The target was a bacterial JAB1/MPN/MOV34 metalloenzyme domain-containing protein.

Target sequence: MFQLTRDVYAQMVGAALDAYPLEFCGLAAGPTAVGGGPGSVGRVFYPCRNDAESARVYTINAHDYMRAEADADDHDWEINCVVHSHTHSEPYPSPTDVSAAISPDWHYVIVSLKREAPEVRSYRIVDGEIVAEPLAIV

Starting antibody Fv, numbered sequentially along each chain: VH: QVQLVQSGAEVKKPGASVKVSCKASGYTFTLYLINWVRQAPGQGLEWMGDIYPDDGGTQYDKKFQGRVTMTRDTSISTAYMELSRLRSDDTAVYYCARSKILFGLPGPLEVWGQGTTVTVSS VL: DIQMTQSPSFLSASVGDRVTITCRASQGSKHSLAWYQQKPEKAPKRLIYARRTRDSGVPSRFSGSGSGTEFTLTISSLQPEDFATYYCQQAIFSSATFGQGTKLEIK

A model of the two together, with the target as the first chain:
């Protein structure tokens, strides 16, 4: 299970809609269970520039990442979530999303805009294996 | 399962070039970076550069810029590193290693080839 | 250009000892930071990636920590097979960089 505060959830969906028809990406940070287990919470949202030139791959801007990491450290928190949108596909990790998944402790949130209502799902990606998980708003 | 197998040892004279191959298996070759790292006898690890096999895009450490060329052949899942104008201090073991991409740069090197010894001597 | 400095460069210790190796950088990133073990005439083997995540099959006596500009690898109780050379690595902004290595030898 991964948890997002209401404001972080709303910001993620809002950012996805604002960027449409382009993919957005961002990060979240908060209290983090060791190994990314139950108890991890996204409490702050960091919108990031997407440096990718392709609609199929996202690349978080390195300066935006370092700024987010520094801010999370100031709160004694960890970055625990990577979020990006799919503008035309299901809320499910692509092969490219899996190959870019560095940290097994991160929660990978996908906002799909394929349908009129946004669909939001959370995943863990461990050694290339995609594991769906419940997403709770707290 | 994921495996990188390199070409055999080479002996070269100063001024020559060497081309080392790295054949990948057990994964989708175009989705991960191939990095090249060398190690001179008794010395540490030195990152030389990487290639993204999907588009052939490369980045090189500035120490090797102008002497190194990294290429790939996606039809046989093989990456290559060519180092030109060899000097005796290019004597080293040369490794290929796979990584994910982190912010346009290589993530931690997860799978290593067995290494290729290149000896440059007169 | 980011410089990586490991300390110590050389360490002599006994089986059962606790050992800490430090890697300092002008600017560091937790998620690109990794630790490698290399035994003579062998390719390096990744032990820890993303600062603290152990690779599959790596014993729990190995742990990683750190943030900002300083990162550490700790071996809580040395075993005979742990005598090797250890390297840190990270990539940020412009390049990937290794520390110069720490040779760990039996006392």
């Amino acid at each position: 299970m991964f948890q997002l505060t209401r404001d972080v959830y709303a910001q993620m969906v809002g950012a996805a809609l604002d960027a449409y028809p382009l993919e957005f990406c961002g990060l979240a940070a908060g209290p983090t269970a060791v190994g990314g287990g139950p108890g991890s919470v996204g409490r702050v949202f960091y919108p990031c520039r997407n440096d990718a030139e392709s609609a199929r791959v996202y690349t978080i801007n390195a300066h935006d990442y370092m700024r987010a990491e520094a801010d999370a450290d100031d709160h004694d928190w960890e970055i625990n979530c990577v979020v990006h949108s799919h503008t035309h596909s299901e809320p499910y990790p692509s092969p490219t999303d899996v190959s870019a998944a560095i940290s097994p402790d991160w929660h990978y949130v996908i906002v799909s805009l394929k349908r009129e209502a946004p669909e939001v799902r959370s995943y863990r990606i461990v050694d290339g294996e995609i594991v769906a998980e419940p997403l709770a708003i707290v | 399962q994921v495996q990188l197998v390199q070409s055999g040892a080479e002996v070269k004279k100063p001024g020559a070039s060497v081309k080392v191959s790295c054949k990948a298996s057990g994964y989708t070759f175009t989705l991960y970076l191939i990095n090249w790292v060398r190690q001179a006898p008794g010395q540490g690890l030195e990152w030389m550069g990487d290639i993204y096999p999907d588009d052939g895009g490369t980045q090189y450490d500035k120490k090797f810029q102008g002497r190194v060329t990294m290429t790939r052949d996606t039809s046989i899942s093989t990456a290559y590193m060519e180092l030109s104008r060899l000097r005796s201090d290019d004597t080293a073991v040369y490794y290929c290693a796979r990584s994910k991409i982190l912010f346009g740069l290589p993530g931690p090197l997860e799978v290593w080839g067995q290494g290729t010894t290149v000896t440059v001597s007169s | 250009d980011i410089q990586m400095t490991q300390s110590p460069s050389f360490l002599s210790a006994s089986v059962g000892d606790r050992v800490t190796i430090t890697c300092r950088a002008s600017q560091g990133s937790k998620h690109s930071l990794a630790w490698y073990q290399q035994k003579p005439e062998k390719a390096p083997k990744r032990l820890i990636y993303a600062r603290r995540t152990r690779d599959s099959g790596v014993p729990s006596r190995f742990s990683g920590s750190g943030s900002g500009t300083e990162f550490t690898l700790t071996i809580s109780s040395l075993q005979p097979e742990d005598f090797a050379t250890y390297y840190c690595q990270q990539a940020i902004f412009s390049s990937a960089t290794f520390g110069q290595g720490t040779k760990l030898e039996i006392k």

Every structure was predicted, and every binding outcome was inferred from those predictions rather than measured.

## Mutant 1: VL 28

G to F at VL position 28 was predicted to be harmful, so the starting design remained the incumbent. Like the glycine, the new CDR-L1 ring only grazed target M66 and E69. Some packing appeared elsewhere, but VL K30 lost its salt bridge to target E78, a possible source of the penalty.

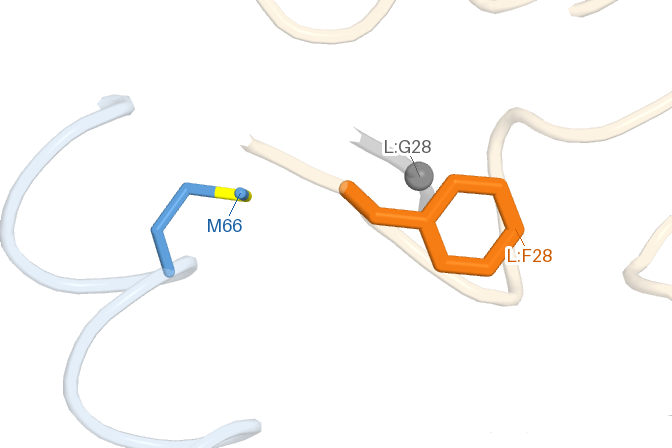
G to F at VL 28 beside target M66, with the old side chain gray, the new one orange and the target blue. Dashes in these pictures mark polar contacts in a single prediction; the description keeps to bonds found in a majority of the models.

## Mutant 2: VH 103 and VL 49

F to Y at VH position 103, with Y to T at VL position 49, gave a poorer predicted binder and was dropped. The pose shifted, and the CDR-H3 tyrosine reached target Y58, V82, A100 and Y108 but left Y65. The short framework threonine lost the packing on target P104. Either loss could have contributed.

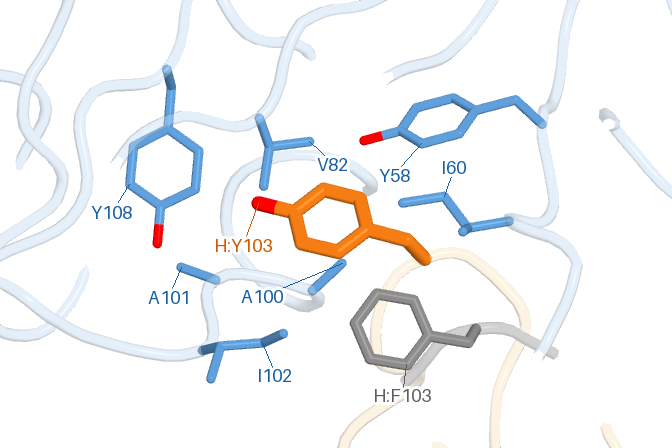
F to Y at VH 103, with the old binder overlaid on the new pose, near target Y58, I60, V82 and Y108.

## Mutant 3: VH 103

Alone, F to Y at VH position 103 was also expected to reduce affinity and was not kept. The tyrosine made the same new contacts, including a backbone hydrogen bond with target I60, and again left target Y65. Its hydroxyl may have been costly to bury in this largely hydrophobic pocket.

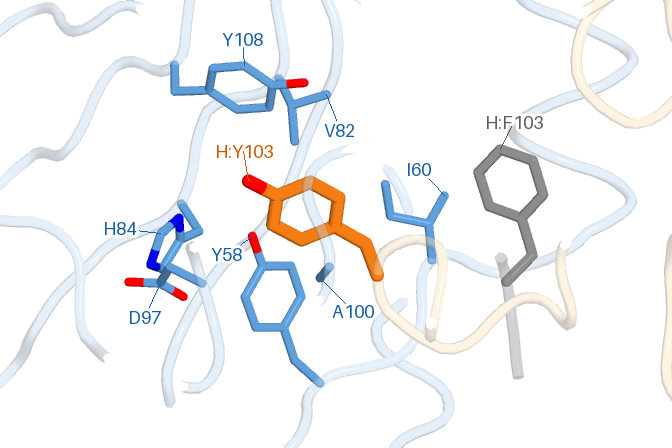
F to Y at VH 103, with the old binder overlaid on the new pose, near target I60, V82, H84 and D97.

## Mutant 4: VL 51

The predicted effect of R to T at VL position 51 was negative, and the arginine stayed. It had formed a salt bridge from CDR-L2 to target E78, which the short, uncharged threonine could not replace. No other contact changed, suggesting that the charge pair mattered.

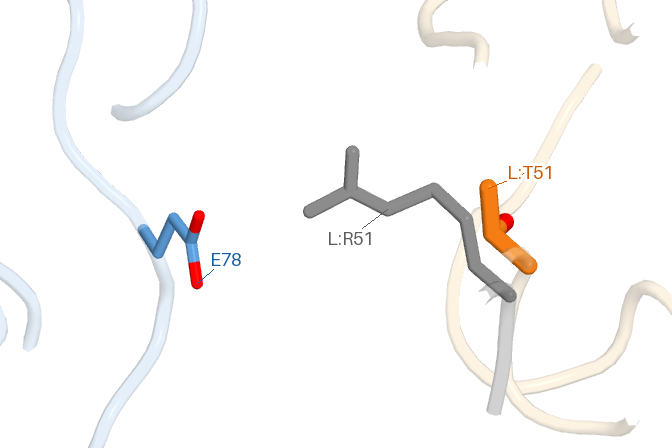
R to T at VL 51, with target E78.

## Mutant 5: VL 29 and 51

S to K at VL position 29, with R to Y at VL position 51, was predicted to be neutral, leaving the incumbent in place. The lysine settled against target Y65 as VL H31 lost that packing. The tyrosine replaced the salt bridge to target E78 with a hydrogen bond. That polar link may have sufficed, or the lysine may have offset a loss.

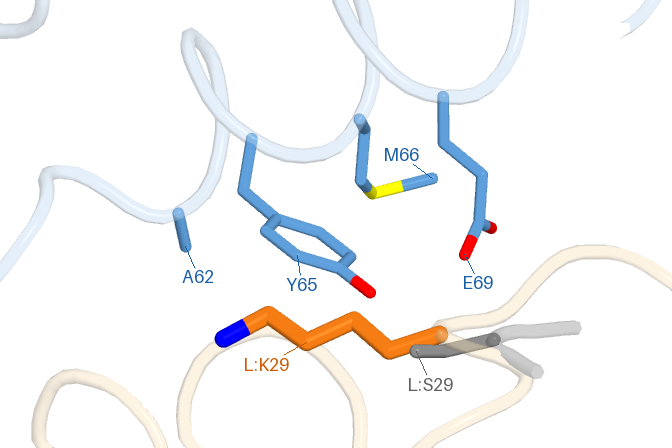
S to K at VL 29, with target A62, Y65, M66 and E69.

## Mutant 6: VH 102

L to M at VH position 102 was predicted to be harmless but offered no gain, so it was not adopted. Both side chains rested against target I102, which appeared to accept either hydrophobic partner.

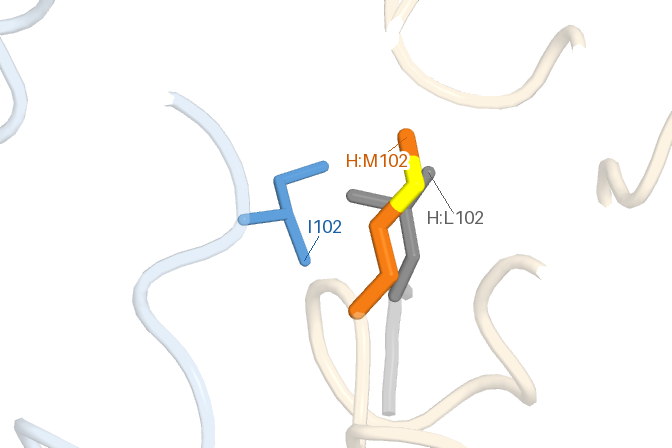
L to M at VH 102, beside target I102.

## Mutant 7: VH 105 and VL 31

L to H at VH position 105, with H to F at VL position 31, was expected to enhance affinity, and this mutant became the incumbent. Where leucine had made no lasting contact, VH H105 hydrogen-bonded to the backbone of target I60. VH F103 gained a backbone bond to the same residue. VL F31 gave up hydrogen bonds to target Y65 and W106, and lay against Y65 and I102. Backbone anchoring and a more hydrophobic contact were both plausible benefits, but their shares could not be separated.

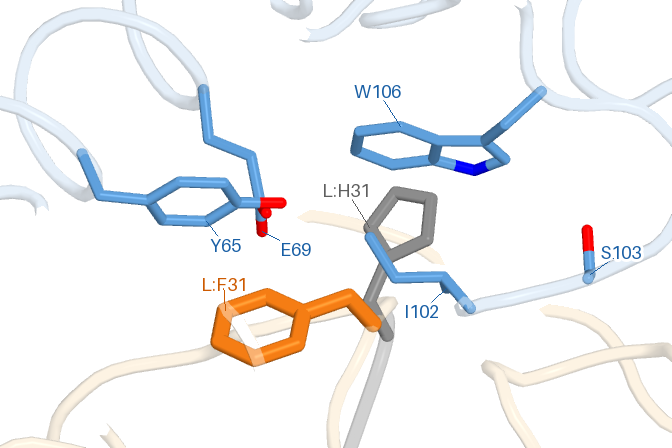
H to F at VL 31, with target Y65, I102 and W106.

## Mutant 8: VH 103

In the new background, F to Y at VH position 103 was predicted to be deleterious and was rejected. The tyrosine retained the backbone bond to target I60 but lost target Y65, I102 and W106. The hydroxyl seemed to draw the ring away from that hydrophobic cluster.

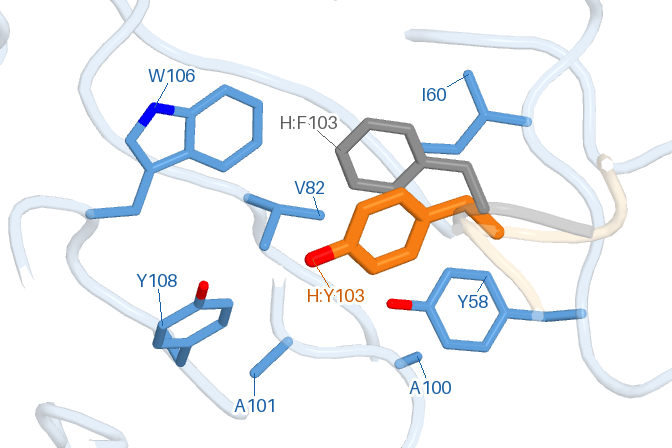
F to Y at VH 103, with target Y58, I60, V82 and W106.

## Mutant 9: VL 31 and 51

F to H at VL position 31, with R to G at VL position 51, produced a poorer predicted binder, and the incumbent stood. The histidine hydrogen-bonded to target Y65, E69 and W106. Glycine removed the salt bridge to target E78, though VL R52 formed one instead, and VH F103 lost its backbone bond to target I60. The new polar contacts apparently did not compensate, but neither mutation could be blamed alone.

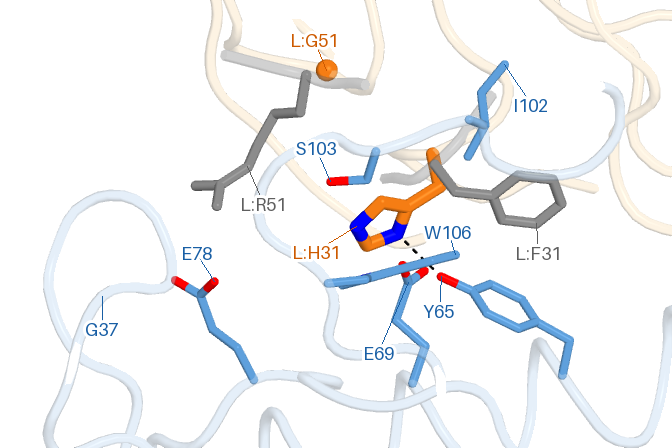
F to H at VL 31 and R to G at VL 51, with target Y65, E69, E78 and W106.

## Mutant 10: VH 103

F to L at VH position 103 was predicted to be beneficial and was carried forward. Leucine lost target Y58 but preserved the backbone bond and the packing on target I60, Y65, V82, I102 and W106. No added contact explained the gain; perhaps the smaller side chain fitted with less strain.

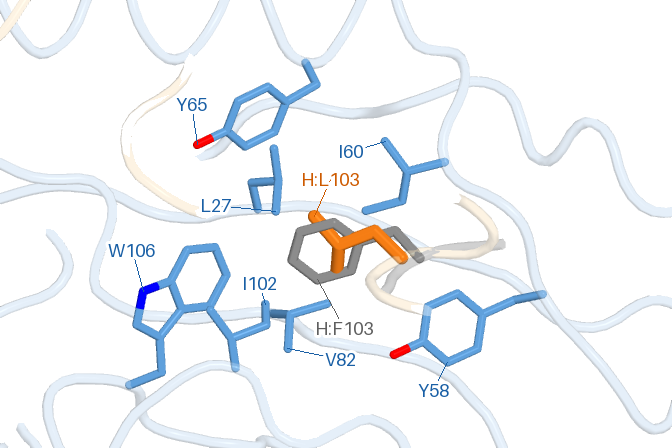
F to L at VH 103, with target Y58, I60, Y65, V82 and W106.

## Mutant 11: VH 105

H to I at VH position 105 was expected to reduce affinity sharply, and histidine was retained. It had lain against target T59 and hydrogen-bonded to the target I60 backbone, whereas the nonpolar isoleucine held neither contact. The links from VH K100 to target A101 and from VL R52 to target D105 also disappeared, suggesting that the histidine steadied the wider interface.

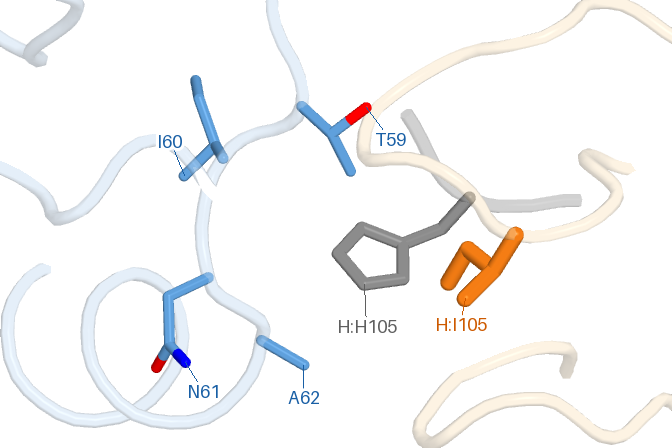
H to I at VH 105, with target T59, I60, N61 and A62.

## Mutant 12: VL 31 and 52

F to H at VL position 31, with R to Y at VL position 52, had a negative predicted effect and was discarded. The histidine touched target Y65 and W106 without hydrogen bonding. The tyrosine met target G37 and P38 but replaced the salt bridge to target D105 with a hydrogen bond. VH contacts with target S99 and A101 were also lost, so several causes were possible.

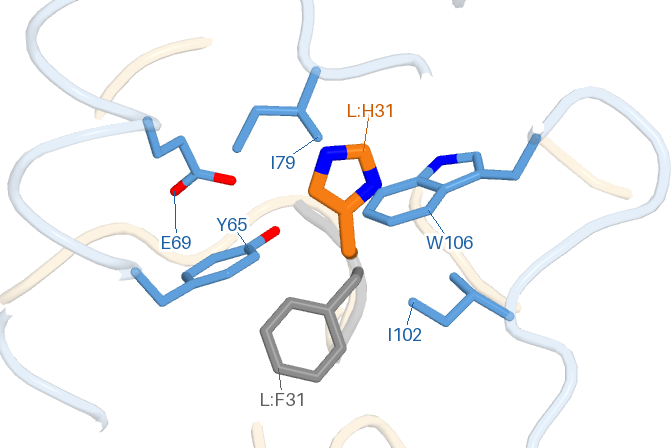
F to H at VL 31, with target Y65, E69, I102 and W106.

## Mutant 13: VL 92

I to F at VL position 92 was predicted to be helpful and entered the incumbent. The CDR-L3 isoleucine had only brushed target M66, while phenylalanine covered target A62, Y65 and M66. The broader ring probably buried more of this helical surface.

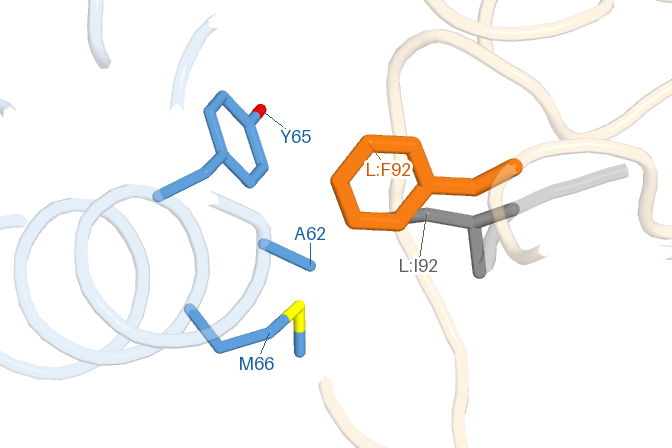
I to F at VL 92, with target A62, Y65 and M66.

## Mutant 14: VH 102 and VL 31

L to I at VH position 102, with F to I at VL position 31, yielded a better predicted binder, and both were kept. VH I102 still met target I102 but lost target A100. VL I31 reached target Y65, I102 and W106, where phenylalanine had touched only Y65. This broader hydrophobic fit may have outweighed some lost CDR-L3 packing, although neither mutation was tried alone.

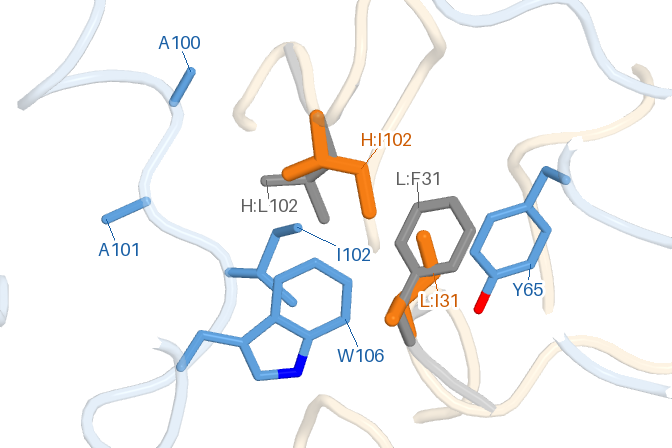
F to I at VL 31 and L to I at VH 102, with target Y65, A100, I102 and W106.

## Mutant 15: VH 33 and 103

L to A at VH position 33, with L to F at VH position 103, was predicted to be deleterious, and the incumbent held. Neither residue at VH 33 made a stable target contact. Phenylalanine added target L27, but VH K100 lost its bond to the target A101 backbone. The result fitted the earlier preference for leucine, though the alanine might also have weakened support for the loops.

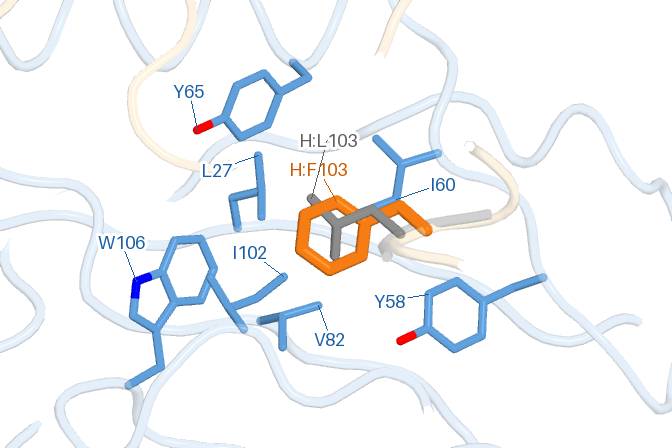
L to F at VH 103, with target L27, I60, Y65, V82 and W106.

## The overall best design

Mutant 14 was the best design and a far better predicted binder than the start. Its mutations gave it VH I102, L103 and H105, and VL I31 and F92.

Final sequence: VH: QVQLVQSGAEVKKPGASVKVSCKASGYTFTLYLINWVRQAPGQGLEWMGDIYPDDGGTQYDKKFQGRVTMTRDTSISTAYMELSRLRSDDTAVYYCARSKIILGHPGPLEVWGQGTTVTVSS VL: DIQMTQSPSFLSASVGDRVTITCRASQGSKISLAWYQQKPEKAPKRLIYARRTRDSGVPSRFSGSGSGTEFTLTISSLQPEDFATYYCQQAFFSSATFGQGTKLEIK

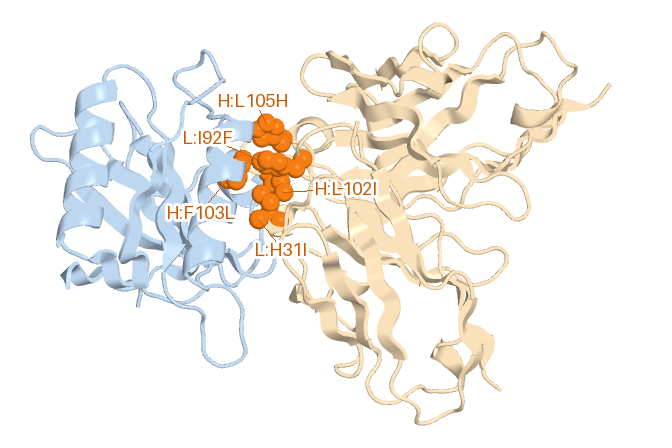
The final complex, with the target pale blue, the binder pale orange and the side chains that differ from the start as orange spheres.

## What the predictions favored

The predictions favored a hydrophobic center with polar anchors. Leucine at VH 103 suited the pocket formed by target I60, Y65, V82, I102 and W106. Isoleucines at VH 102 and VL 31, favored as a pair, extended that packing, and an aromatic ring at VL 92 covered target A62 and Y65.

The clearest anchor was histidine at VH 105, which joined the VH 103 backbone in hydrogen bonding to target I60. In the best design, VH K100 also bonded to the target A101 backbone, while the basic VL K30, R51 and R52 met the acidic target D73, E78 and D105.

The predictions argued against tyrosine at VH 103, isoleucine at VH 105, phenylalanine at VL 28, and a VL 51 side chain too short to reach target E78. Restoring histidine at VL 31 was also disfavored, though only tried alongside other mutations. Shape and matching chemistry appeared to matter more than simply adding contacts.